# Minibinder mutants against flagellar protein FlhE

The target is flagellar protein FlhE from Enterobacterales.

Target sequence: MKRMATGLLMMCCSASALAASGSWSDSKAGVTLQNRGQMASAAMLSPAANAPVMQSPSAAIDTISWSYSLLGPEPAGLQVQLCSSSNRCQQLDAAQGQTRNFFGQSAQSSFRLVFGVEGQGRLNPPLRVVSQQVIVNYH

Starting binder: SEKSVIDVIAKYISFTDMMDAFRKFARERGFDPDANKGSEEYDEYMNEFMEIYAEKVREALAQ

In silico complex, binder last:
């Protein structure tokens, strides 16, 4: 058996690589902006260190579902982006939704929401993002 | 540097100034971002802009 014992292990490894389908999610607190003209990145959302996706380096993103919650009204001029750890961003047009814009990127990528409010002057009330979440579906 | 370009921009740059620069960048290329919010093309222009803008911010911060 030349490298067929290795080939058997290769079949097991291939099956492990092909068993990458799944999802991961993370949720964290958001940010507070006191003024227009400010921008803030919320905390990075990442797979847990023990999540199955971390054993699947070839796992690729299918879709991402996002959500964020505001305390109070949405200010005029609010811009929200979903950004990967590789600094690819998508503008979000709602507080929750689903996207394919990261399709095929590594499912081990981290993500964050970036909040900005256009204009000048103080926000009354401040922009308070209470929570943020992503769900990454992958194959 | 380990810091994300977005973190650097958020700390040192007016968001309003950045968005004005983005609109200028896009309109110079025949794309109106205000008329096409939420489009995939908007995101493509924004990502291209952010790569260019990131280099300018890095150069400024390097002194």

Every structure and every effect on binding here comes from computation, not experiment.

## 1. Y42F

Problem: Up, down or flat: how does Y42F affect predicted binding?

Solution: Flat. Binder Tyr42, in helix 3, rests against target Gln91, and phenylalanine does the same, suggesting that the hydroxyl is dispensable. The starting design remains the incumbent, the best so far, on which the next mutant is built.

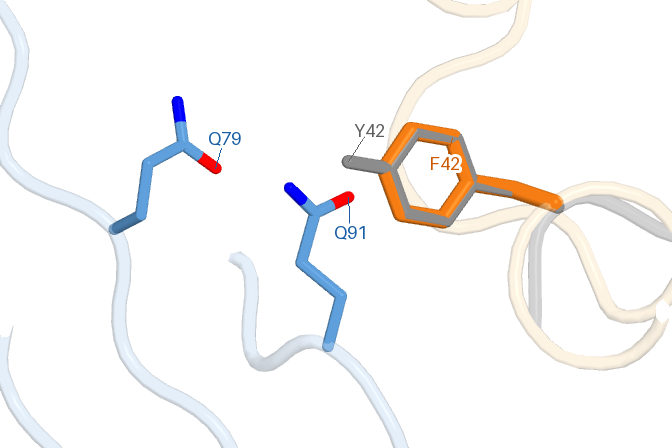
Y42F beside target Gln79 and Gln91, with the old side chain gray, the new one orange and target residues blue. The close-ups each come from a single predicted structure, whose polar contacts are dashed; the text counts only contacts that most of the models share.

## 2. D7Y+K37R

Problem: Compared with the incumbent, does D7Y+K37R improve predicted binding?

Solution: No, it is on a par. Binder Asp7 gives up its salt bridge to target Arg112, while binder Arg37 gains a hydrogen bond to target Gln79, which lysine only grazed. Loss and gain may cancel, and neither replacement is kept.

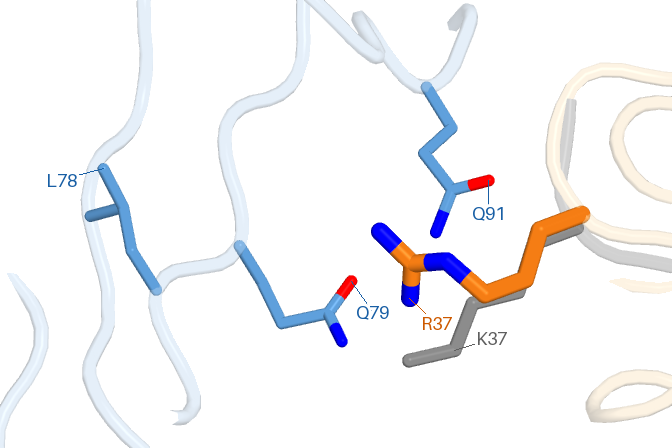
K37R with target Leu78, Gln79 and Gln91.

## 3. I13A

Problem: Is I13A predicted to strengthen or weaken binding?

Solution: To strengthen it greatly, and this mutant becomes the incumbent. Neither isoleucine nor alanine at this loop position holds a steady contact with the target. Elsewhere, binder Met50 settles against target Cys89, but that hardly explains so large a gain.

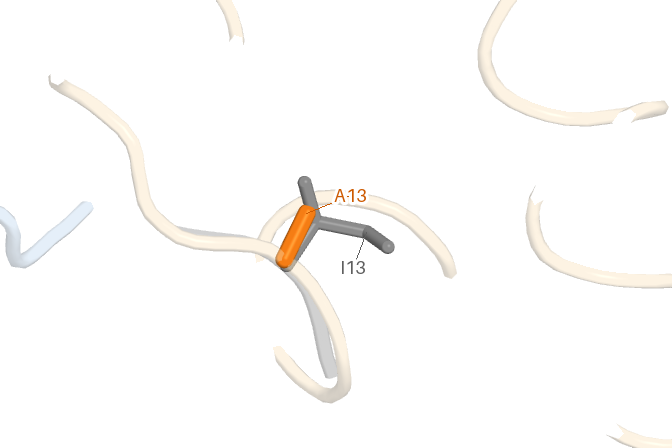
I13A, with no target residue near enough to draw.

## 4. K3E

Problem: Would ordering K3E be expected to give us a better binder?

Solution: Yes, the prediction is better, and K3E is carried forward. This loop position reverses its charge without engaging the target in either form. Binder Thr16 now leans on target Gly119, though the contacts leave the cause unclear.

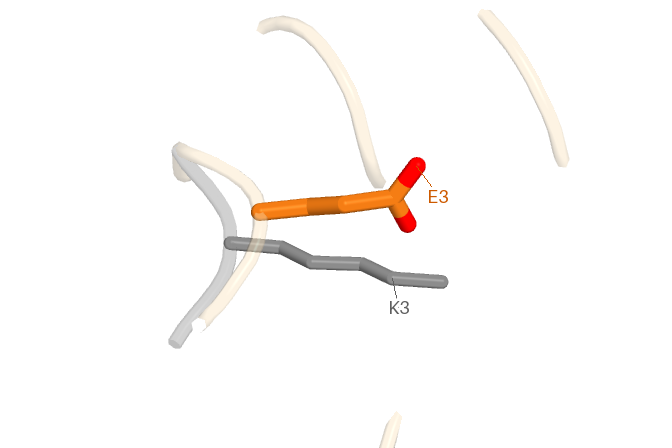
K3E, with no target residue close enough to show.

## 5. I6L+N47S

Problem: Weaker or stronger in the model: the binder with I6L+N47S?

Solution: Much weaker. Binder Leu6 touches target Cys83, Arg112 and Val114, just as isoleucine does. The shorter binder Ser47 keeps asparagine's hydrogen bond to the target Cys89 backbone but loses its packing against Arg88 and Cys89. Binder Ser4 also loses its hydrogen bond to target Arg112. Either replacement could be responsible.

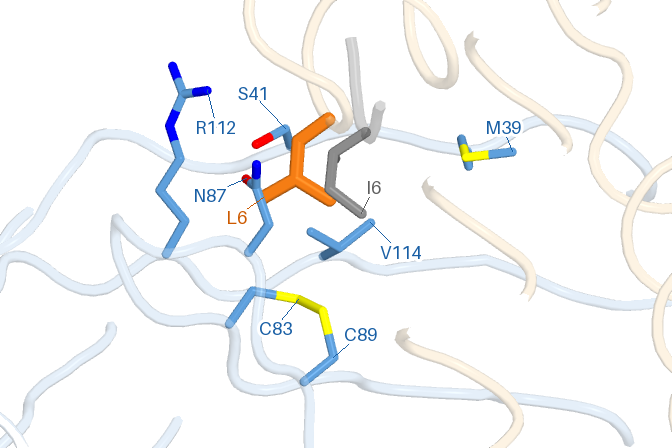
I6L amid target residues including Cys83, Arg112 and Val114.

## 6. D43N

Problem: Up, down or flat: where does D43N send computed binding?

Solution: Flat, so the incumbent stays. Like aspartate, binder Asn43 lies against target Gln90 and hydrogen-bonds to the Gln91 backbone, although a bond to target Asn101 disappears. Size and shape seem to matter more here than charge.

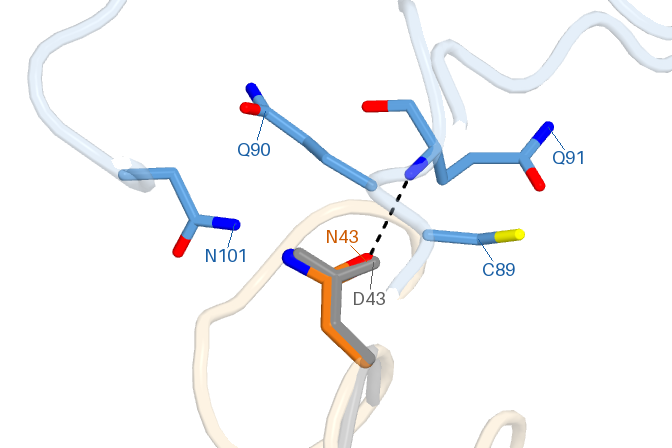
D43N with target Cys89, Gln90, Gln91 and Asn101.

## 7. M19R

Problem: Can you tell me whether M19R improves on the incumbent's predicted binding?

Solution: No, it declines sharply. Binder Met19, in helix 2, lies against target Glu118. Arginine might seem a natural partner for that acid, but the mutant cannot be placed reliably on the target, so no contacts explain the loss.

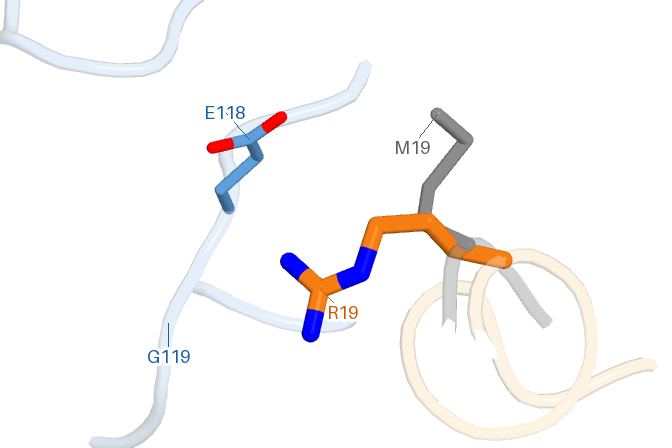
M19R with target Glu118 and Gly119.

## 8. N47I

Problem: Is N47I predicted to strengthen or weaken binding?

Solution: To weaken it severely. Binder Asn47 fits against target Arg88 and Cys89 and hydrogen-bonds to the latter's backbone. Isoleucine's branched, nonpolar side chain cannot make that bond, a plausible cause, though the model yields no trustworthy complex to inspect.

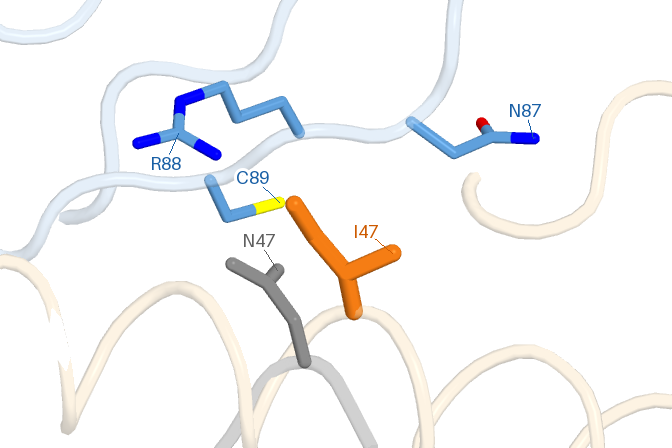
N47I with target Asn87, Arg88 and Cys89.

## 9. I6R+D7E

Problem: Should we expect a better binder if we order I6R+D7E?

Solution: No, a worse one is predicted. Binder Glu7 preserves the salt bridge to target Arg112. Binder Arg6 still touches target Cys83 and Val114 and adds a hydrogen bond to Gln81, but binder Ala10, Thr16 and Met50 lose packing contacts. A charge on this largely nonpolar patch may be costly, though the pair does not isolate it.

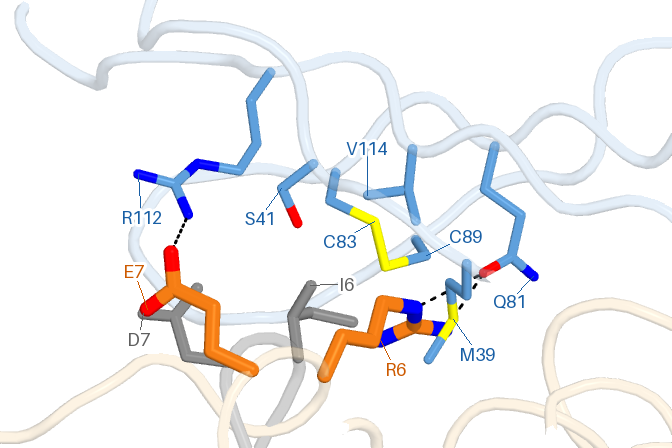
I6R+D7E with target residues including Gln81, Cys83, Arg112 and Val114.

## 10. Y42Q

Problem: Weaker or stronger, by prediction: the binder with Y42Q?

Solution: Weaker. Binder Gln42 hydrogen-bonds to target Gln91 but gives up the ring's packing there. Since phenylalanine is tolerated, the broad aromatic surface is probably what counts.

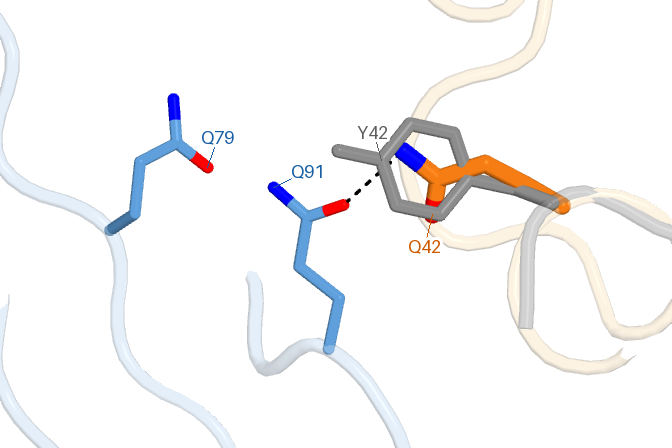
Y42Q with target Gln79 and Gln91.

## 11. S14D+S39T

Problem: Up, down or flat: how does S14D+S39T move modelled binding?

Solution: Up, and both loop replacements join the incumbent. Binder Asp14, like serine, only brushes target Gly37, and binder position 39 has no lasting contact before or after. The benefit may be indirect: the binder's Gly38 backbone now hydrogen-bonds to target Gln91, and binder Glu40 meets target Asn101. Neither replacement can be credited alone.

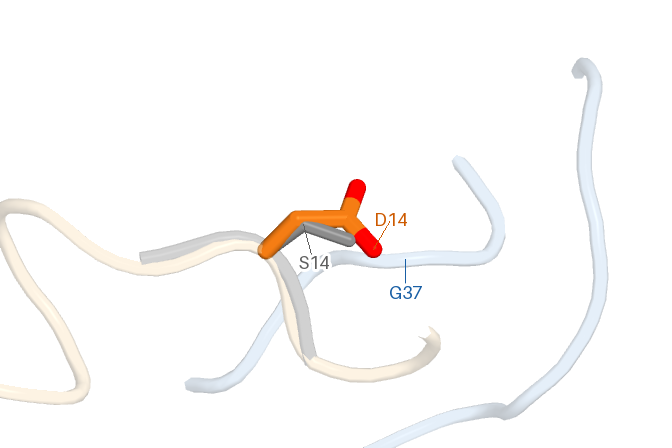
S14D with target Gly37.

## 12. Y42S+N47E

Problem: Set against the incumbent, does Y42S+N47E improve predicted binding?

Solution: No, it declines. Binder Ser42 scarcely reaches target Gln91, losing tyrosine's packing and hydrogen bond. Binder Glu47 merely skims target Asn87 and Arg88, without asparagine's bond to the Cys89 backbone. Helix 3 loosens at both positions, and both may contribute.

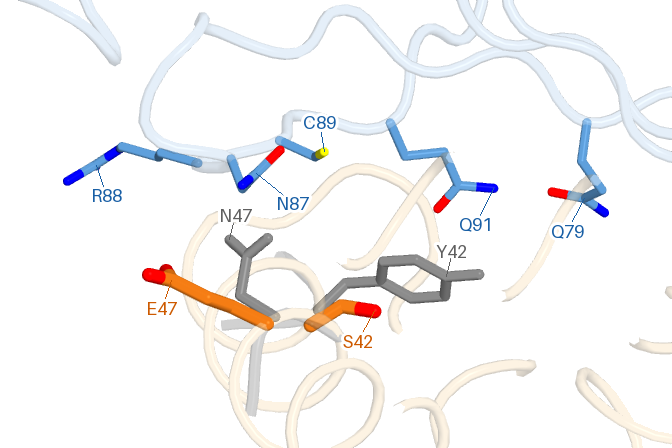
Y42S+N47E with target Gln79, Asn87, Arg88, Cys89 and Gln91.

## 13. D7R

Problem: Is D7R expected to strengthen or weaken binding?

Solution: It is predicted to weaken it. Binder Asp7's salt bridge to target Arg112 gives way to a glancing contact between positive side chains. D7Y+K37R loses the same bridge without a net penalty, so repulsion may be the added cost here, unless K37R compensates in that pair.

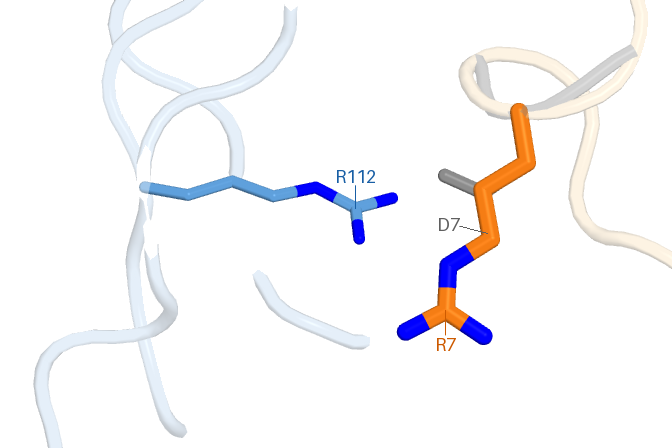
D7R with target Arg112.

## 14. I6F+F15Q

Problem: Would ordering I6F+F15Q give us a better predicted binder?

Solution: No, a far worse one. In the incumbent, Ile6 nestles among target Cys83, Cys89, Arg112 and Val114, while binder Phe15 covers target Gly37 to Met39, Gln79 and Gly116 to Glu118. The mutant has no dependable modelled placement, so crowding at position 6 and the missing ring at 15 are only candidate causes.

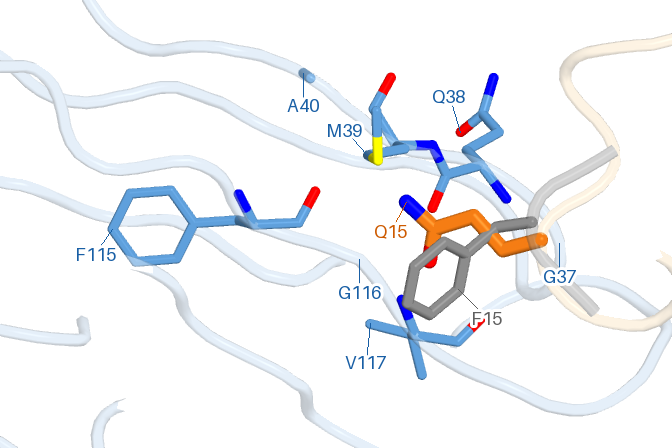
F15Q overlaid on the earlier design's pose, with target residues including Gly37, Met39, Gly116 and Val117.

## 15. I9F

Problem: Weaker or stronger, as computed: the binder with I9F?

Solution: Much weaker. Binder position 9 touches target Met39 either way, but binder Ala10 loses that same partner, binder Ile6 leaves target Cys89, and binder Glu40 leaves target Asn101. The bulkier ring may push helix 1 out of its close fit.

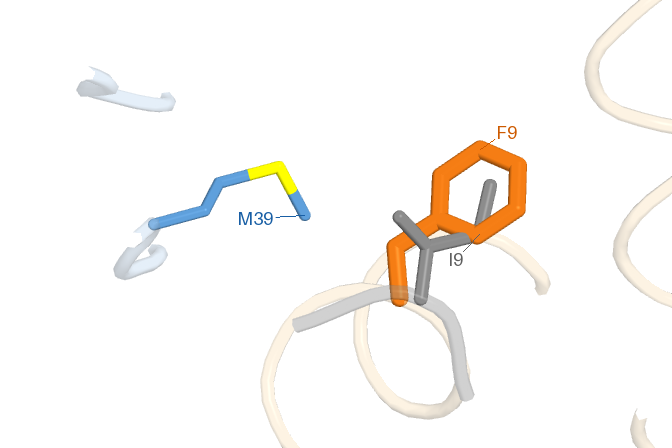
I9F with target Met39.

## 16. M19Y

Problem: Up, down or flat: what does M19Y do to predicted binding?

Solution: Down. Binder Tyr19 keeps methionine's contact with target Glu118, reaches Gln79 and hydrogen-bonds to Gln91. Meanwhile, the binder's Gly38 backbone loses its own bond to target Gln91. The new contacts may come at the expense of a better arrangement.

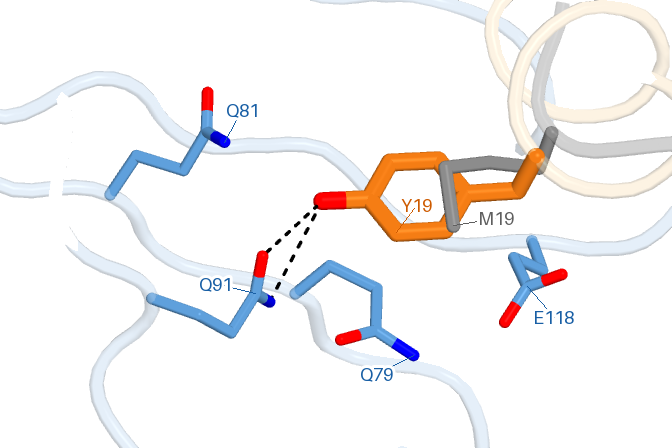
M19Y with target Gln79, Gln81, Gln91 and Glu118.

## 17. F15W

Problem: Can you tell me whether F15W improves computed binding over the incumbent?

Solution: No, it falls steeply. Binder Trp15 retains the backbone-to-backbone hydrogen bond with target Gly37 but loses phenylalanine's contacts with Gln38 and Glu118. Binder Ile6 also slips off target Val114. The larger ring apparently fits this glycine-lined surface less well.

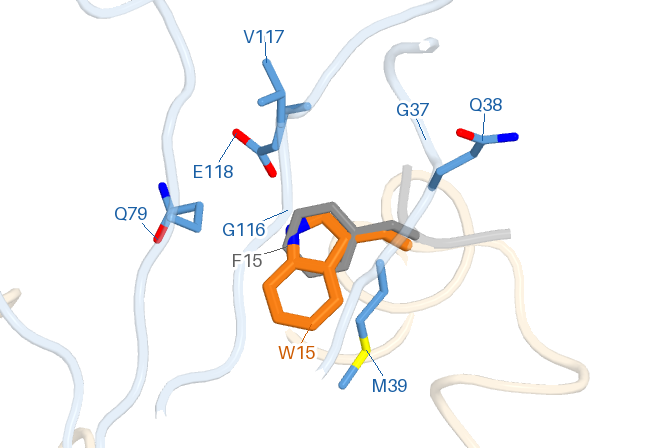
F15W with target Gly37 to Met39, Gln79 and Gly116 to Glu118.

## 18. D43H

Problem: Is D43H predicted to strengthen or weaken binding?

Solution: To weaken it greatly. Binder His43 lies against target Gln90 and Gln91 but lacks the hydrogen bond to the Gln91 backbone that aspartate and asparagine both make. Binder Gly38 loses its bond to that residue too. A compact polar group seems to be needed here.

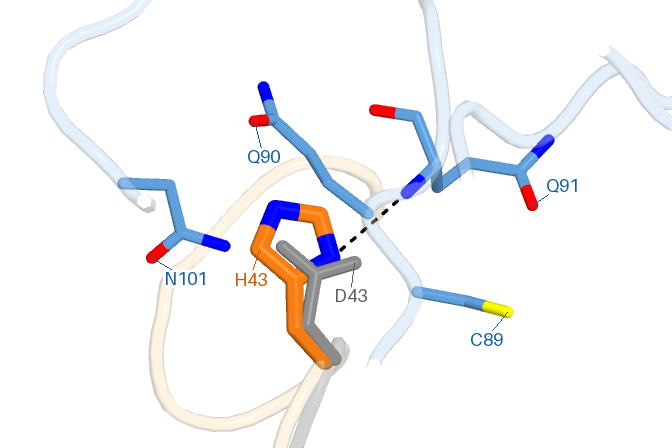
D43H with target Cys89, Gln90, Gln91 and Asn101.

## 19. F15H+D43Q

Problem: If we order F15H+D43Q, should we expect a better binder?

Solution: No, the prediction is far worse. Binder His15, more polar than phenylalanine, keeps the backbone bond to target Gly37 but loses Gln38 and Glu118. Binder Gln43, longer than aspartate, bonds to the backbone of target Cys89 instead of Gln91. Their shares of the loss cannot be separated.

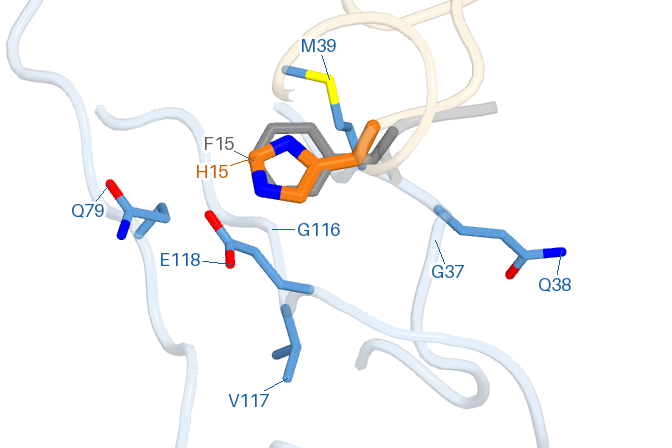
F15H with target Gly37 to Met39, Gln79 and Gly116 to Glu118.

## What FlhE wants from a binder

The best design of the series carries K3E+I13A+S14D+S39T. Its interface is modelled with confidence, and it is predicted to bind far better than the start.

Final binder: SEESVIDVIAKYADFTDMMDAFRKFARERGFDPDANKGTEEYDEYMNEFMEIYAEKVREALAQ

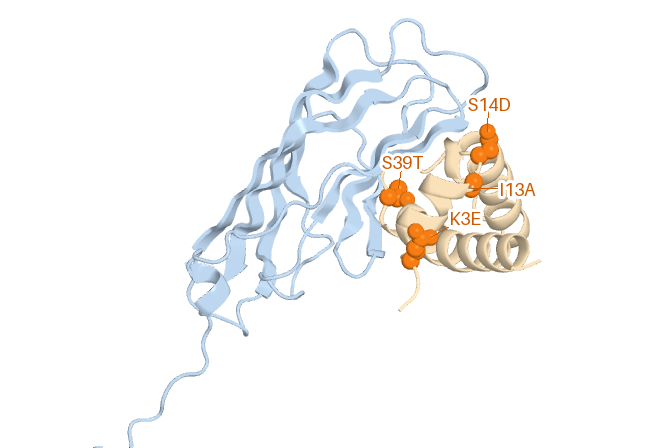
The final complex, with the target pale blue, the binder pale orange and side chains that differ from the start as orange spheres.

In binder helix 1, the predictions favor moderately sized nonpolar side chains: Ile6 on the target's Cys83 and Val114 patch, and Ile9 and Ala10 on target Met39. Binder Asp7 complements target Arg112, though its salt bridge may not be essential. In helix 2, they favor Phe15 across target Gly37 to Met39 and Gly116 to Glu118, with flexible, uncharged binder Met19 beside target Glu118.

In helix 3, they favor an aromatic ring at 42 against target Gln91, and short polar side chains that bond to the target's backbone: aspartate or asparagine at 43 for Gln91, and asparagine at 47 for Cys89.

The predictions disfavor larger rings at binder positions 9 and 15, arginine at 7 or 19, tyrosine at 19, histidine at 43 and isoleucine at 47. Every predicted gain here comes from loop replacements with little or no direct target contact, leaving the main interface side chains in place.